# Designing a helical minibinder against a DUF6957 family protein

The target, a DUF6957 family protein from Pseudoalteromonas (possibly one domain of it): MKHNPFVASHFLLNGESVGLGCKDNSWHKLMRFCGELDPNLPVNVVKDWLWVNVKFDAVGQKFGPSYLIWSNNVIWSHDELPNVRSKLFVKCHKRCVFEAEDGFYILVGDGRLQDMRLIF

The starting binder, 64 residues long: MKELVEETSKVLYEDYKSIKSREEAKDVAYKILDVVEKLSKKYDLDKEEFIKALAQGVVIKMLN

Predicted structure:
């Protein structure tokens, strides 16, 4: 991680459950659901995921939160990637399908909250 | 819009890496606000959505 000490960057894994996610046996049906929503977006199925809240402060002007999904435990992905980091959040469906600009992220099991603040 | 965000995030990330003082950090913050204002007007973008996308883009680069 490339960090600049003159810009405050706060990464806090607070351990709180997000309260989202699906059961292990549901993700095949959810993949079909994703295909019905947008067949052109790749689908990722992840466990042990982090819901990342990104907040931005530029000279007192505050923006956010923006949401990302990070996971190093990929059950299935179109590109067979060992880990994923989503792009910008669009919508969460059925409390367990995170739609991002780059694809769908099916959230299996419990996840944790990761806070991130950038203060310029 | 995806391409604009990516190119702008790349530039802002390079500015971020080059910061060597708290004063320079403030200068980059003002540049960020100015870039958001100018580009949002030029391309008729929602400012809040645009700066959220830029922040995400910079964070992704910081973590890779």
């Amino acid at each position: 991680m490339k960090h600049n000490p003159f810009v405050a960057s706060h990464f806090l894994l607070n351990g709180e459950s997000v309260g989202l996610g699906c059961k292990d046996n549901s993700w095949h049906k959810l993949m079909r659901f994703c295909g019905e929503l947008d067949p052109n977006l790749p689908v990722n199925v992840v466990k042990d995921w982090l819901w990342v809240n990104v907040k931005f402060d530029a000279v007192g002007q505050k923006f956010g939160p923006s949401y990302l999904i990070w996971s190093n435990n990929v059950i299935w992905s179109h590109d067979e990637l060992p880990n994923v980091r989503s792009k910008l959040f669009v919508k969460c469906h059925k409390r367990c399908v995170f739609e991002a600009e780059d694809g769908f992220y099916i959230l299996v099991g419990d996840g944790r909250l990761q806070d991130m603040r950038l203060i310029f | 819009m995806k391409e604009l965000v990516e190119e702008t995030s790349k530039v802002l990330y390079e500015d971020y890496k080059s910061i060597k003082s708290r004063e320079e950090a403030k200068d980059v913050a003002y540049k960020i606000l100015d870039v958001v204002e100018k580009l949002s007007k030029k391309y008729d973008l929602d400012k809040e959505e645009f700066i959220k996308a830029l922040a995400q883009g910079v964070v992704i680069k910081m973590l890779n």

The site was largely hydrophobic. The target's strands supplied Val54, Phe56, Leu68, Met116, Leu118 and the terminal Phe120, a helix added Phe11, and loops contributed Val59, Arg85, Lys87 and Leu88. All structures and binding outcomes described here were computed, and none were measured.

Every substitution was in the three-helix binder, and each candidate was built on and compared with the best design so far.

## Binder helices 2 and 3

The first candidate placed A29K in helix 2 and Q56H+M62Q in helix 3. The starting binder could not be positioned reliably on the target, so the old residues had no known partners. This candidate ranked lower. It too lacked a dependable placement, leaving no contacts to explain the drop.

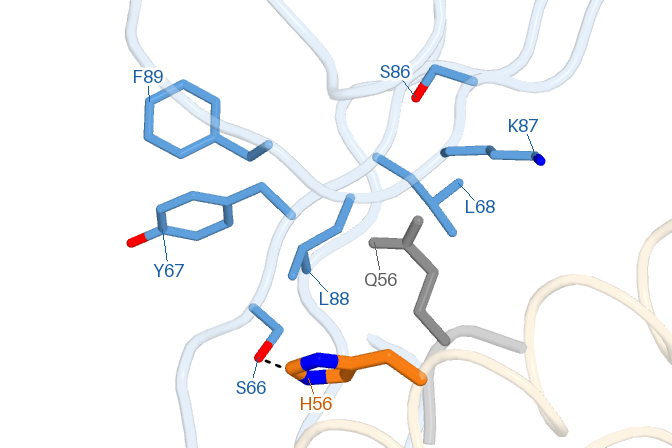
Q56H near target Ser66, Leu68 and Leu88, with the old side chain in gray, the new one in orange and target residues in blue. In every panel, a dashed line is a polar contact in that particular model; a bond that most other predictions lack is treated as absent in the text.

R22W+A55F introduced a large aromatic ring into each of these helices, again where contacts were unknown. The ranking fell. The binding mode stayed uncertain, so neither ring could be blamed.

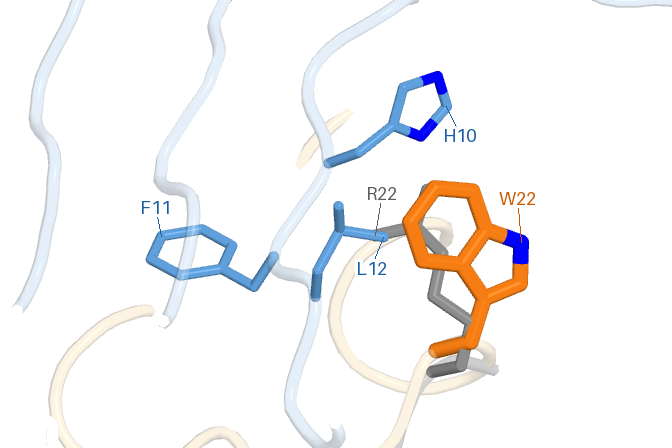
R22W near target His10, Phe11 and Leu12, with the binders superimposed.

I32L+A55I reshaped one hydrophobic side chain and enlarged another, neither with an established partner. The ranking was essentially unchanged. No reliable complex emerged, and the starting design was kept.

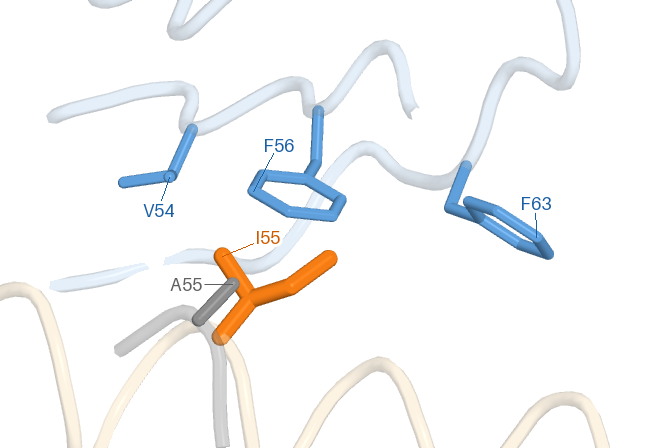
A55I beside target Val54, Phe56 and Phe63.

S21P+A25L+A29R+L33F stiffened the loop before helix 2 and enlarged residues along that helix, still with no known contacts. It ranked below the start, for reasons its uncertain placement could not reveal.

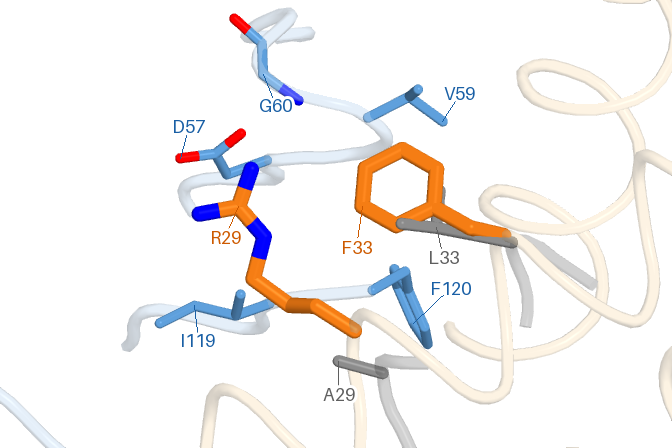
A29R+L33F near target Asp57, Val59 and Phe120, with the binders superimposed.

A29G+M62I removed a methyl group from helix 2 and put a branched side chain in helix 3, at positions with no assigned partners. The candidate ranked higher and became the best design so far, now with a credible complex. Gly29 lay just within reach of target Ala58, Val59 and Phe120. Ile62 packed against target Leu118 and shared a backbone hydrogen bond with target Lys2. Glycine may have let helix 2 approach more closely, though the two substitutions were not tested separately.

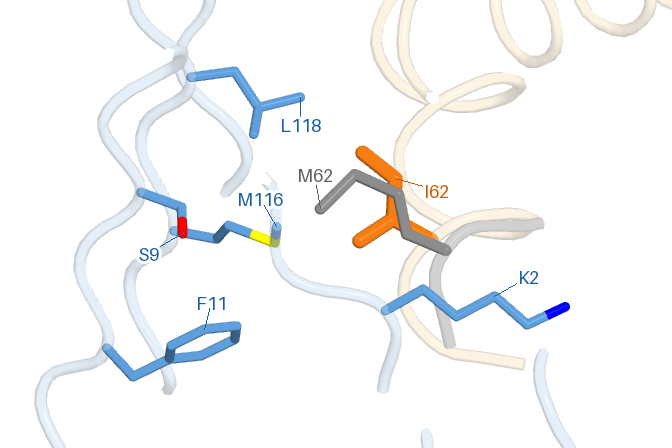
M62I among target Lys2, Phe11, Met116 and Leu118.

## The face over target Phe56 and Phe120

V28L+A55S altered Val28, which rested on target Phe120, and Ala55, which rested on target Phe56. It ranked about level and was not adopted. Both new residues kept those partners. Elsewhere, binder Ile60 reached target Leu88, while binder Ile19, Ile51 and Gln56 each lost some packing. Modest changes in size seemed tolerable at these two positions.

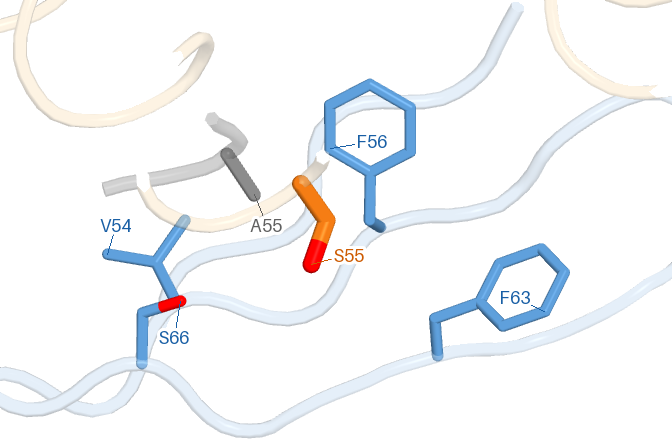
A55S beside target Val54, Phe56, Phe63 and Ser66.

Next came Y13D+I19L+I32V+A55F. Tyr13 had grazed target Lys2, while Ile19 had hydrogen-bonded through its backbone to target Asn4 and packed on Phe6 and Phe120. Ile32 had touched target Phe56 and Phe120, and Ala55 had touched Phe56. The candidate ranked far lower and could no longer be placed reliably. A ring at position 55 may have crowded target Phe56, but the other substitutions could also have loosened the interface.

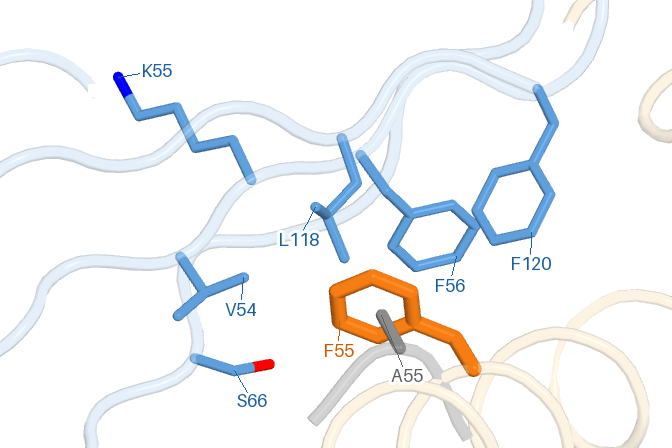
A55F among target Val54, Phe56, Leu118 and Phe120.

In A25Q+Q56M, the old Ala25 had only brushed target Phe6, Val7 and Phe120. Gln56 had packed on target Leu68, Lys87 and Leu88 and hydrogen-bonded to the Lys87 backbone. The pair ranked lower. Gln25 bonded to the backbone of target Phe6 and Ile119, while binder Arg22 lost its bonds to those residues and to Phe120, suggesting competition for the same partners. Met56 spread across target Val54, Ser66, Tyr67, Leu68 and Leu88 but gave up the hydrogen bond.

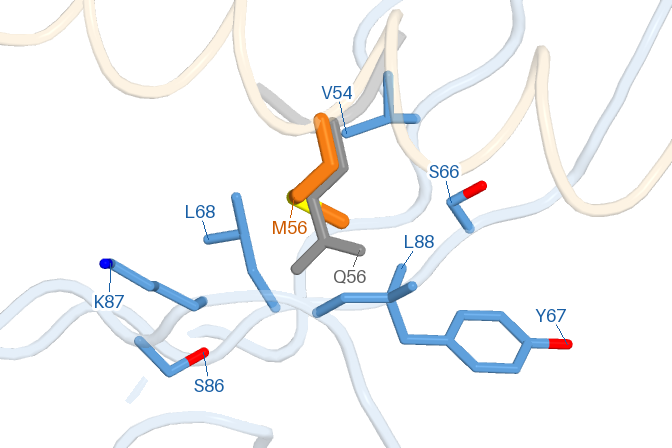
Q56M among target Val54, Ser66, Leu68, Lys87 and Leu88.

K17I+R22K+G29A+V58I changed that arginine directly, along with residues in light contact: Lys17 with target Asn4, Gly29 with Ala58, Val59 and Phe120, and Val58 with Leu118. Again the ranking dropped. Lys22 merely grazed target Phe6, Ile17 stayed marginal, Ala29 packed on target Ala58 and Phe120, and Ile58 had no steady partner. Losing arginine's backbone bonds was a plausible cause, since its broad guanidinium group can bridge carbonyl oxygens more readily than lysine's amine.

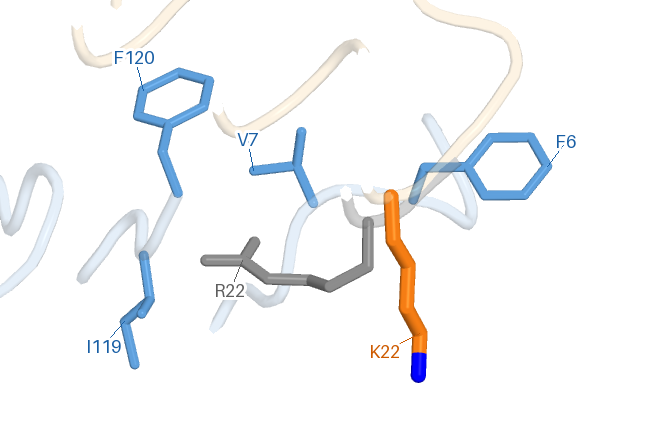
R22K near target Phe6, Val7, Ile119 and Phe120.

## Helix 3 and the target surface from Phe11 to Leu88

L33Y+I60K+L63I replaced three aliphatic residues. Leu33 had packed on target Ala58, Gln61 and Phe63, Ile60 on Leu68, and Leu63 on Met1, Phe11 and Met116. The result ranked much lower, with no dependable binding mode. A charge against target Leu68 was one likely cost, although either change of shape could also have spoiled the fit.

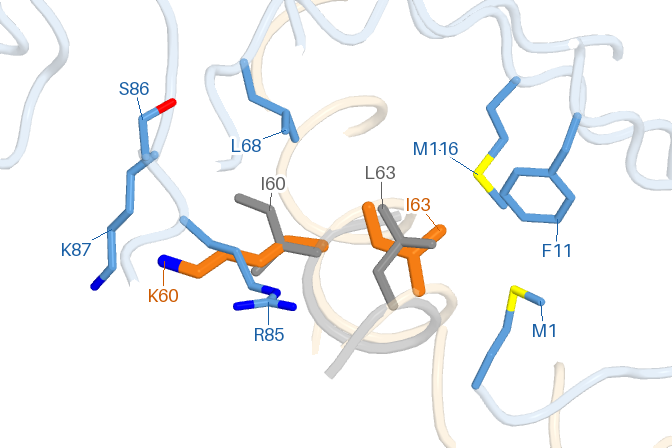
L63I+I60K near target Phe11, Leu68, Arg85 and Met116, with the designs superimposed.

K17I+E49D+A53L concerned the rim. Lys17 had skimmed target Asn4, Glu49 had no steady partner, and Ala53 had only just reached target Leu88. This candidate ranked far higher, and all three substitutions were carried forward. Leu53 and Asp49 both packed on target Leu88, while Ile17 remained peripheral. Binder Gln56 traded its bond to the target Lys87 backbone for one to Ser66, and binder Ile60 reached target Arg85. Covering hydrophobic Leu88 probably helped, apparently outweighing the like charges of Asp49 and nearby target Glu101, but no substitution could be credited alone.

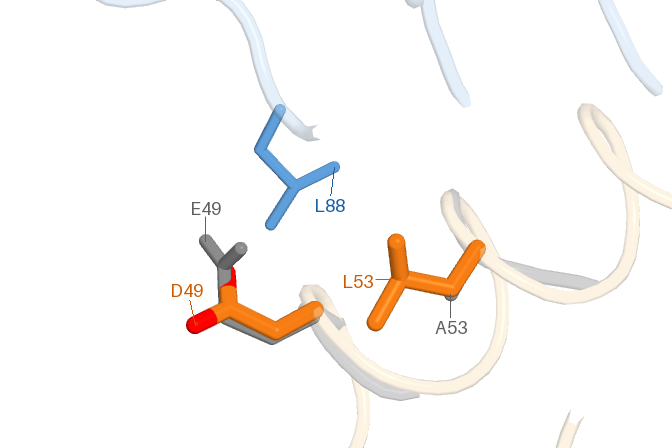
E49D+A53L beside target Leu88, with the binders superimposed.

In S21A+V28Q+Y30F+I60T, Ser21 had been near target Phe6, Val28 on Phe120, Tyr30 on Val59, and Ile60 on Leu68, Trp70 and Arg85. The ranking fell steeply, and the placement became uncertain. Polar glutamine and threonine were probably poor covers for these hydrophobic surfaces.

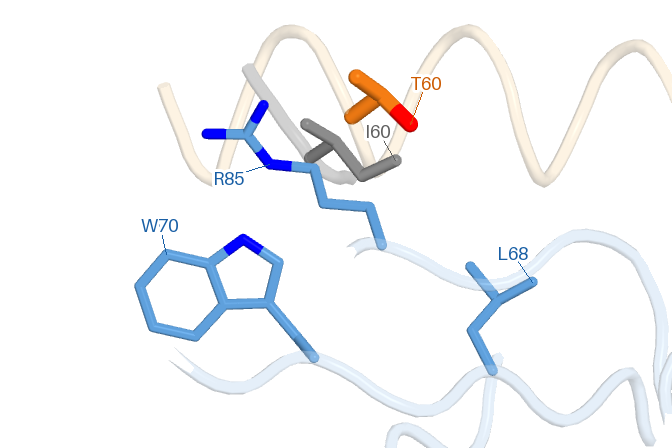
I60T near target Leu68, Trp70 and Arg85.

T8V+D44N changed a helix 1 residue and a loop residue, neither in steady contact with the target. It ranked far lower. The new residues also stayed out of contact. Binder Asp49 left target Leu88 and binder Ile51 left target Phe56, while other contacts formed. These shifts did not clearly explain so large a drop.

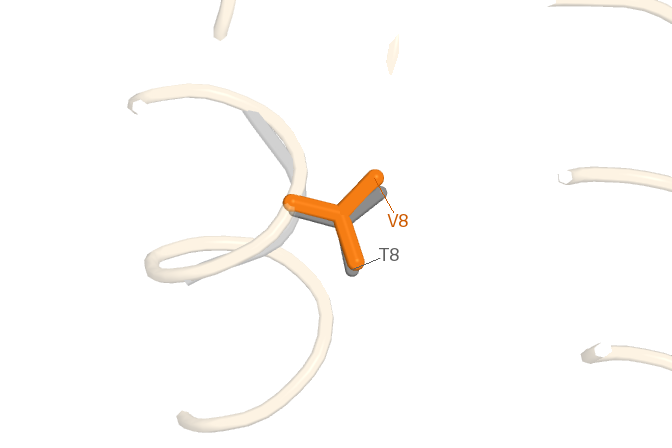
T8V with the binders superimposed and no target residue near enough to draw.

I32L+V59M involved the center, where Ile32 spanned target Phe56 and Phe120 and binder Val59 sat on target Val54, Met116 and Leu118. This pair ranked much lower. Leu32 kept only Phe56, Met59 kept valine's partners, and binder Asp49 and Ile51 again lost their packing. The longer methionine may have disturbed the seating of helix 3. I32L had appeared in an earlier neutral candidate, but that one had no reliable interface to disturb.

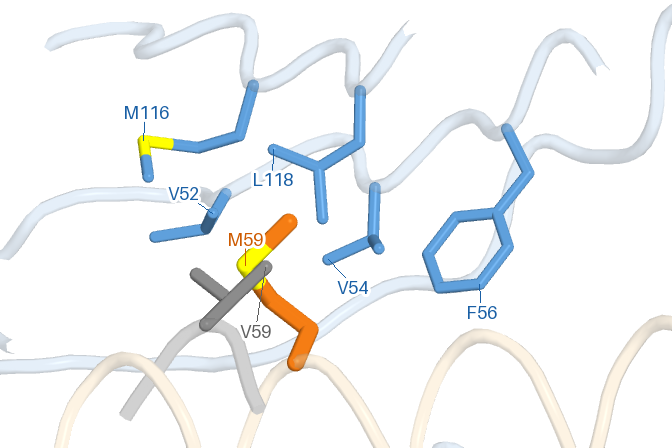
V59M among target Val52, Val54, Phe56, Met116 and Leu118.

## The binder's periphery and the interface edges

K2S+E7K+V35M+K61R lay mostly outside the interface, where only Lys61 had lightly touched target Lys2. The candidate ranked higher and became the best design so far. Ser2 grazed target Lys87 and Arg61 grazed target His3, while Lys7 and Met35 had no steady partners. Such faint contacts did not account for the gain, which may have arisen within the binder's own fold.

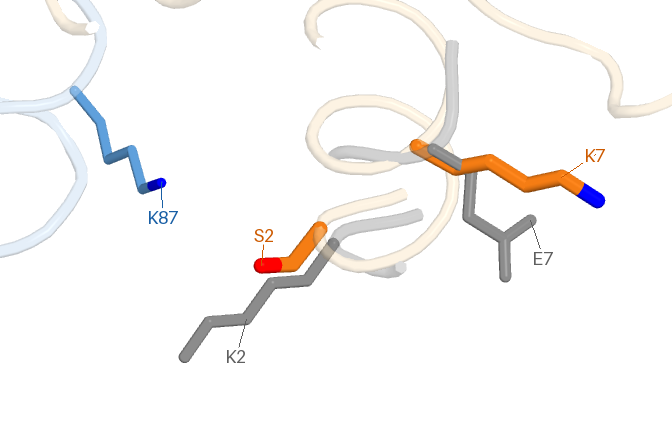
K2S+E7K, with target Lys87 drawn.

I19L+R22K+K52D+N64H changed Ile19, packed on target Phe120; Arg22, bonded to the Phe120 backbone; Lys52, lying on target Ser66 and Leu88; and Asn64, just touching target Trp70 and Arg85. It ranked far lower. The binder shifted, with Leu19 moving to target Asn4 and Val7, Lys22 skimming Phe6, Asp52 bonding to the Gly64 backbone, and His64 left without a steady partner. The new contacts apparently could not replace those lost at Phe120 and Leu88.

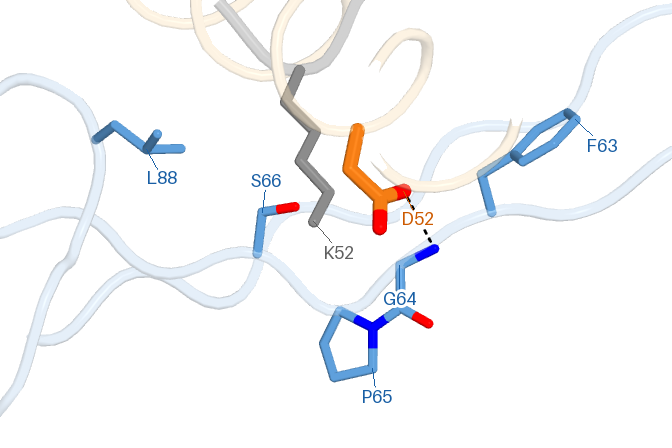
K52D near target Phe63, Gly64, Ser66 and Leu88.

R22A+K26A+L33P+R61P removed Arg22's bond to target Phe120 and replaced Lys26, which lay on target Val59. Leu33 had covered target Ala58, Val59 and Phe63, and Arg61 had brushed His3. The candidate ranked far below the best design so far, with no reliable placement. Proline cannot donate a helical hydrogen bond, so both helices may have been distorted, compounding the loss of side chains.

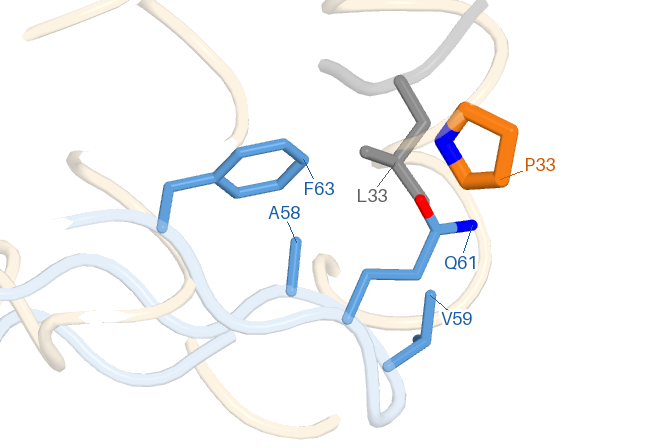
L33P near target Ala58, Val59, Gln61 and Phe63, with the designs superimposed.

In I32M+I51H+K52R+N64H, Ile32 had bridged target Phe56 and Phe120, and Ile51 had bridged Phe56 and Phe63. Lys52 had lain on target Ser66 and Leu88, with Asn64 near Trp70 and Arg85. The ranking went down. The binder shifted, and Met32 kept only Phe56, His51 moved to target Gln61 and Phe63, and Arg52 moved to Phe63. His64 bonded to the target Arg85 backbone and packed along Arg85 to Lys87. Gains at this edge seemingly did not offset the lost hydrophobic packing.

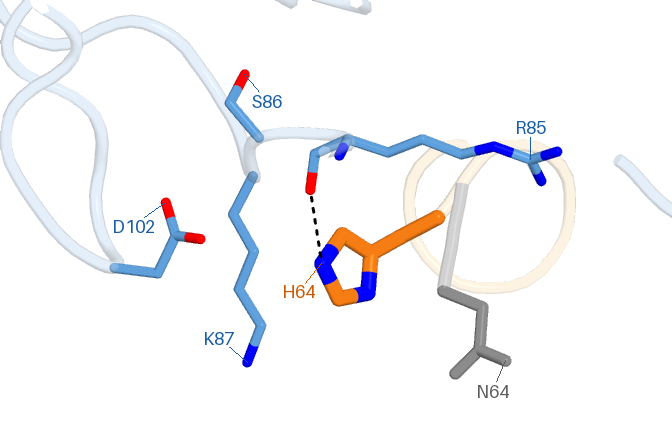
N64H near target Arg85, Ser86, Lys87 and Asp102.

## The whole interface

The best design overall carried K2S+E7K+K17I+A29G+V35M+E49D+A53L+K61R+M62I. It ranked far higher than the start and had a confidently modelled interface.

Its sequence: MSELVEKTSKVLYEDYISIKSREEAKDVGYKILDMVEKLSKKYDLDKEDFIKLLAQGVVIRILN

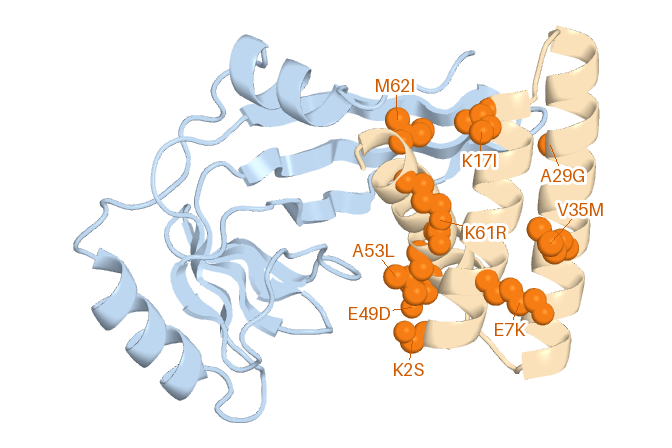
The final complex, with the target in pale blue, the binder in pale orange and side chains that differ from the start as orange spheres.

The predictions favored broad hydrophobic coverage, although every candidate combined substitutions, so single-position preferences remained inferences. Binder Tyr16, Ile19, Ala25, Val28 and Ile32 surrounded target Phe120, with Arg22 bonding to its backbone. Target Phe56 suited isoleucines at binder positions 32 and 51 and a small residue at 55, while binder Lys26, Tyr30 and Leu33 covered target Val59.

Along helix 3, the models favored branched aliphatic side chains: Leu53 on target Leu88, Val59 on Val54, Met116 and Leu118, Ile60 on Leu68, Ile62 on Met116, and Leu63 on Phe11 and Trp70. Binder Gln56 added hydrogen bonds to target Ser66 and the Ser86 backbone, and the better designs had glycine at binder position 29.

The predictions argued against replacing binder Arg22, putting polar residues at 28, 51 or 60, adding much bulk at 55 or 59, and placing proline within the helices. Even positions away from the target could not be assumed safe to change.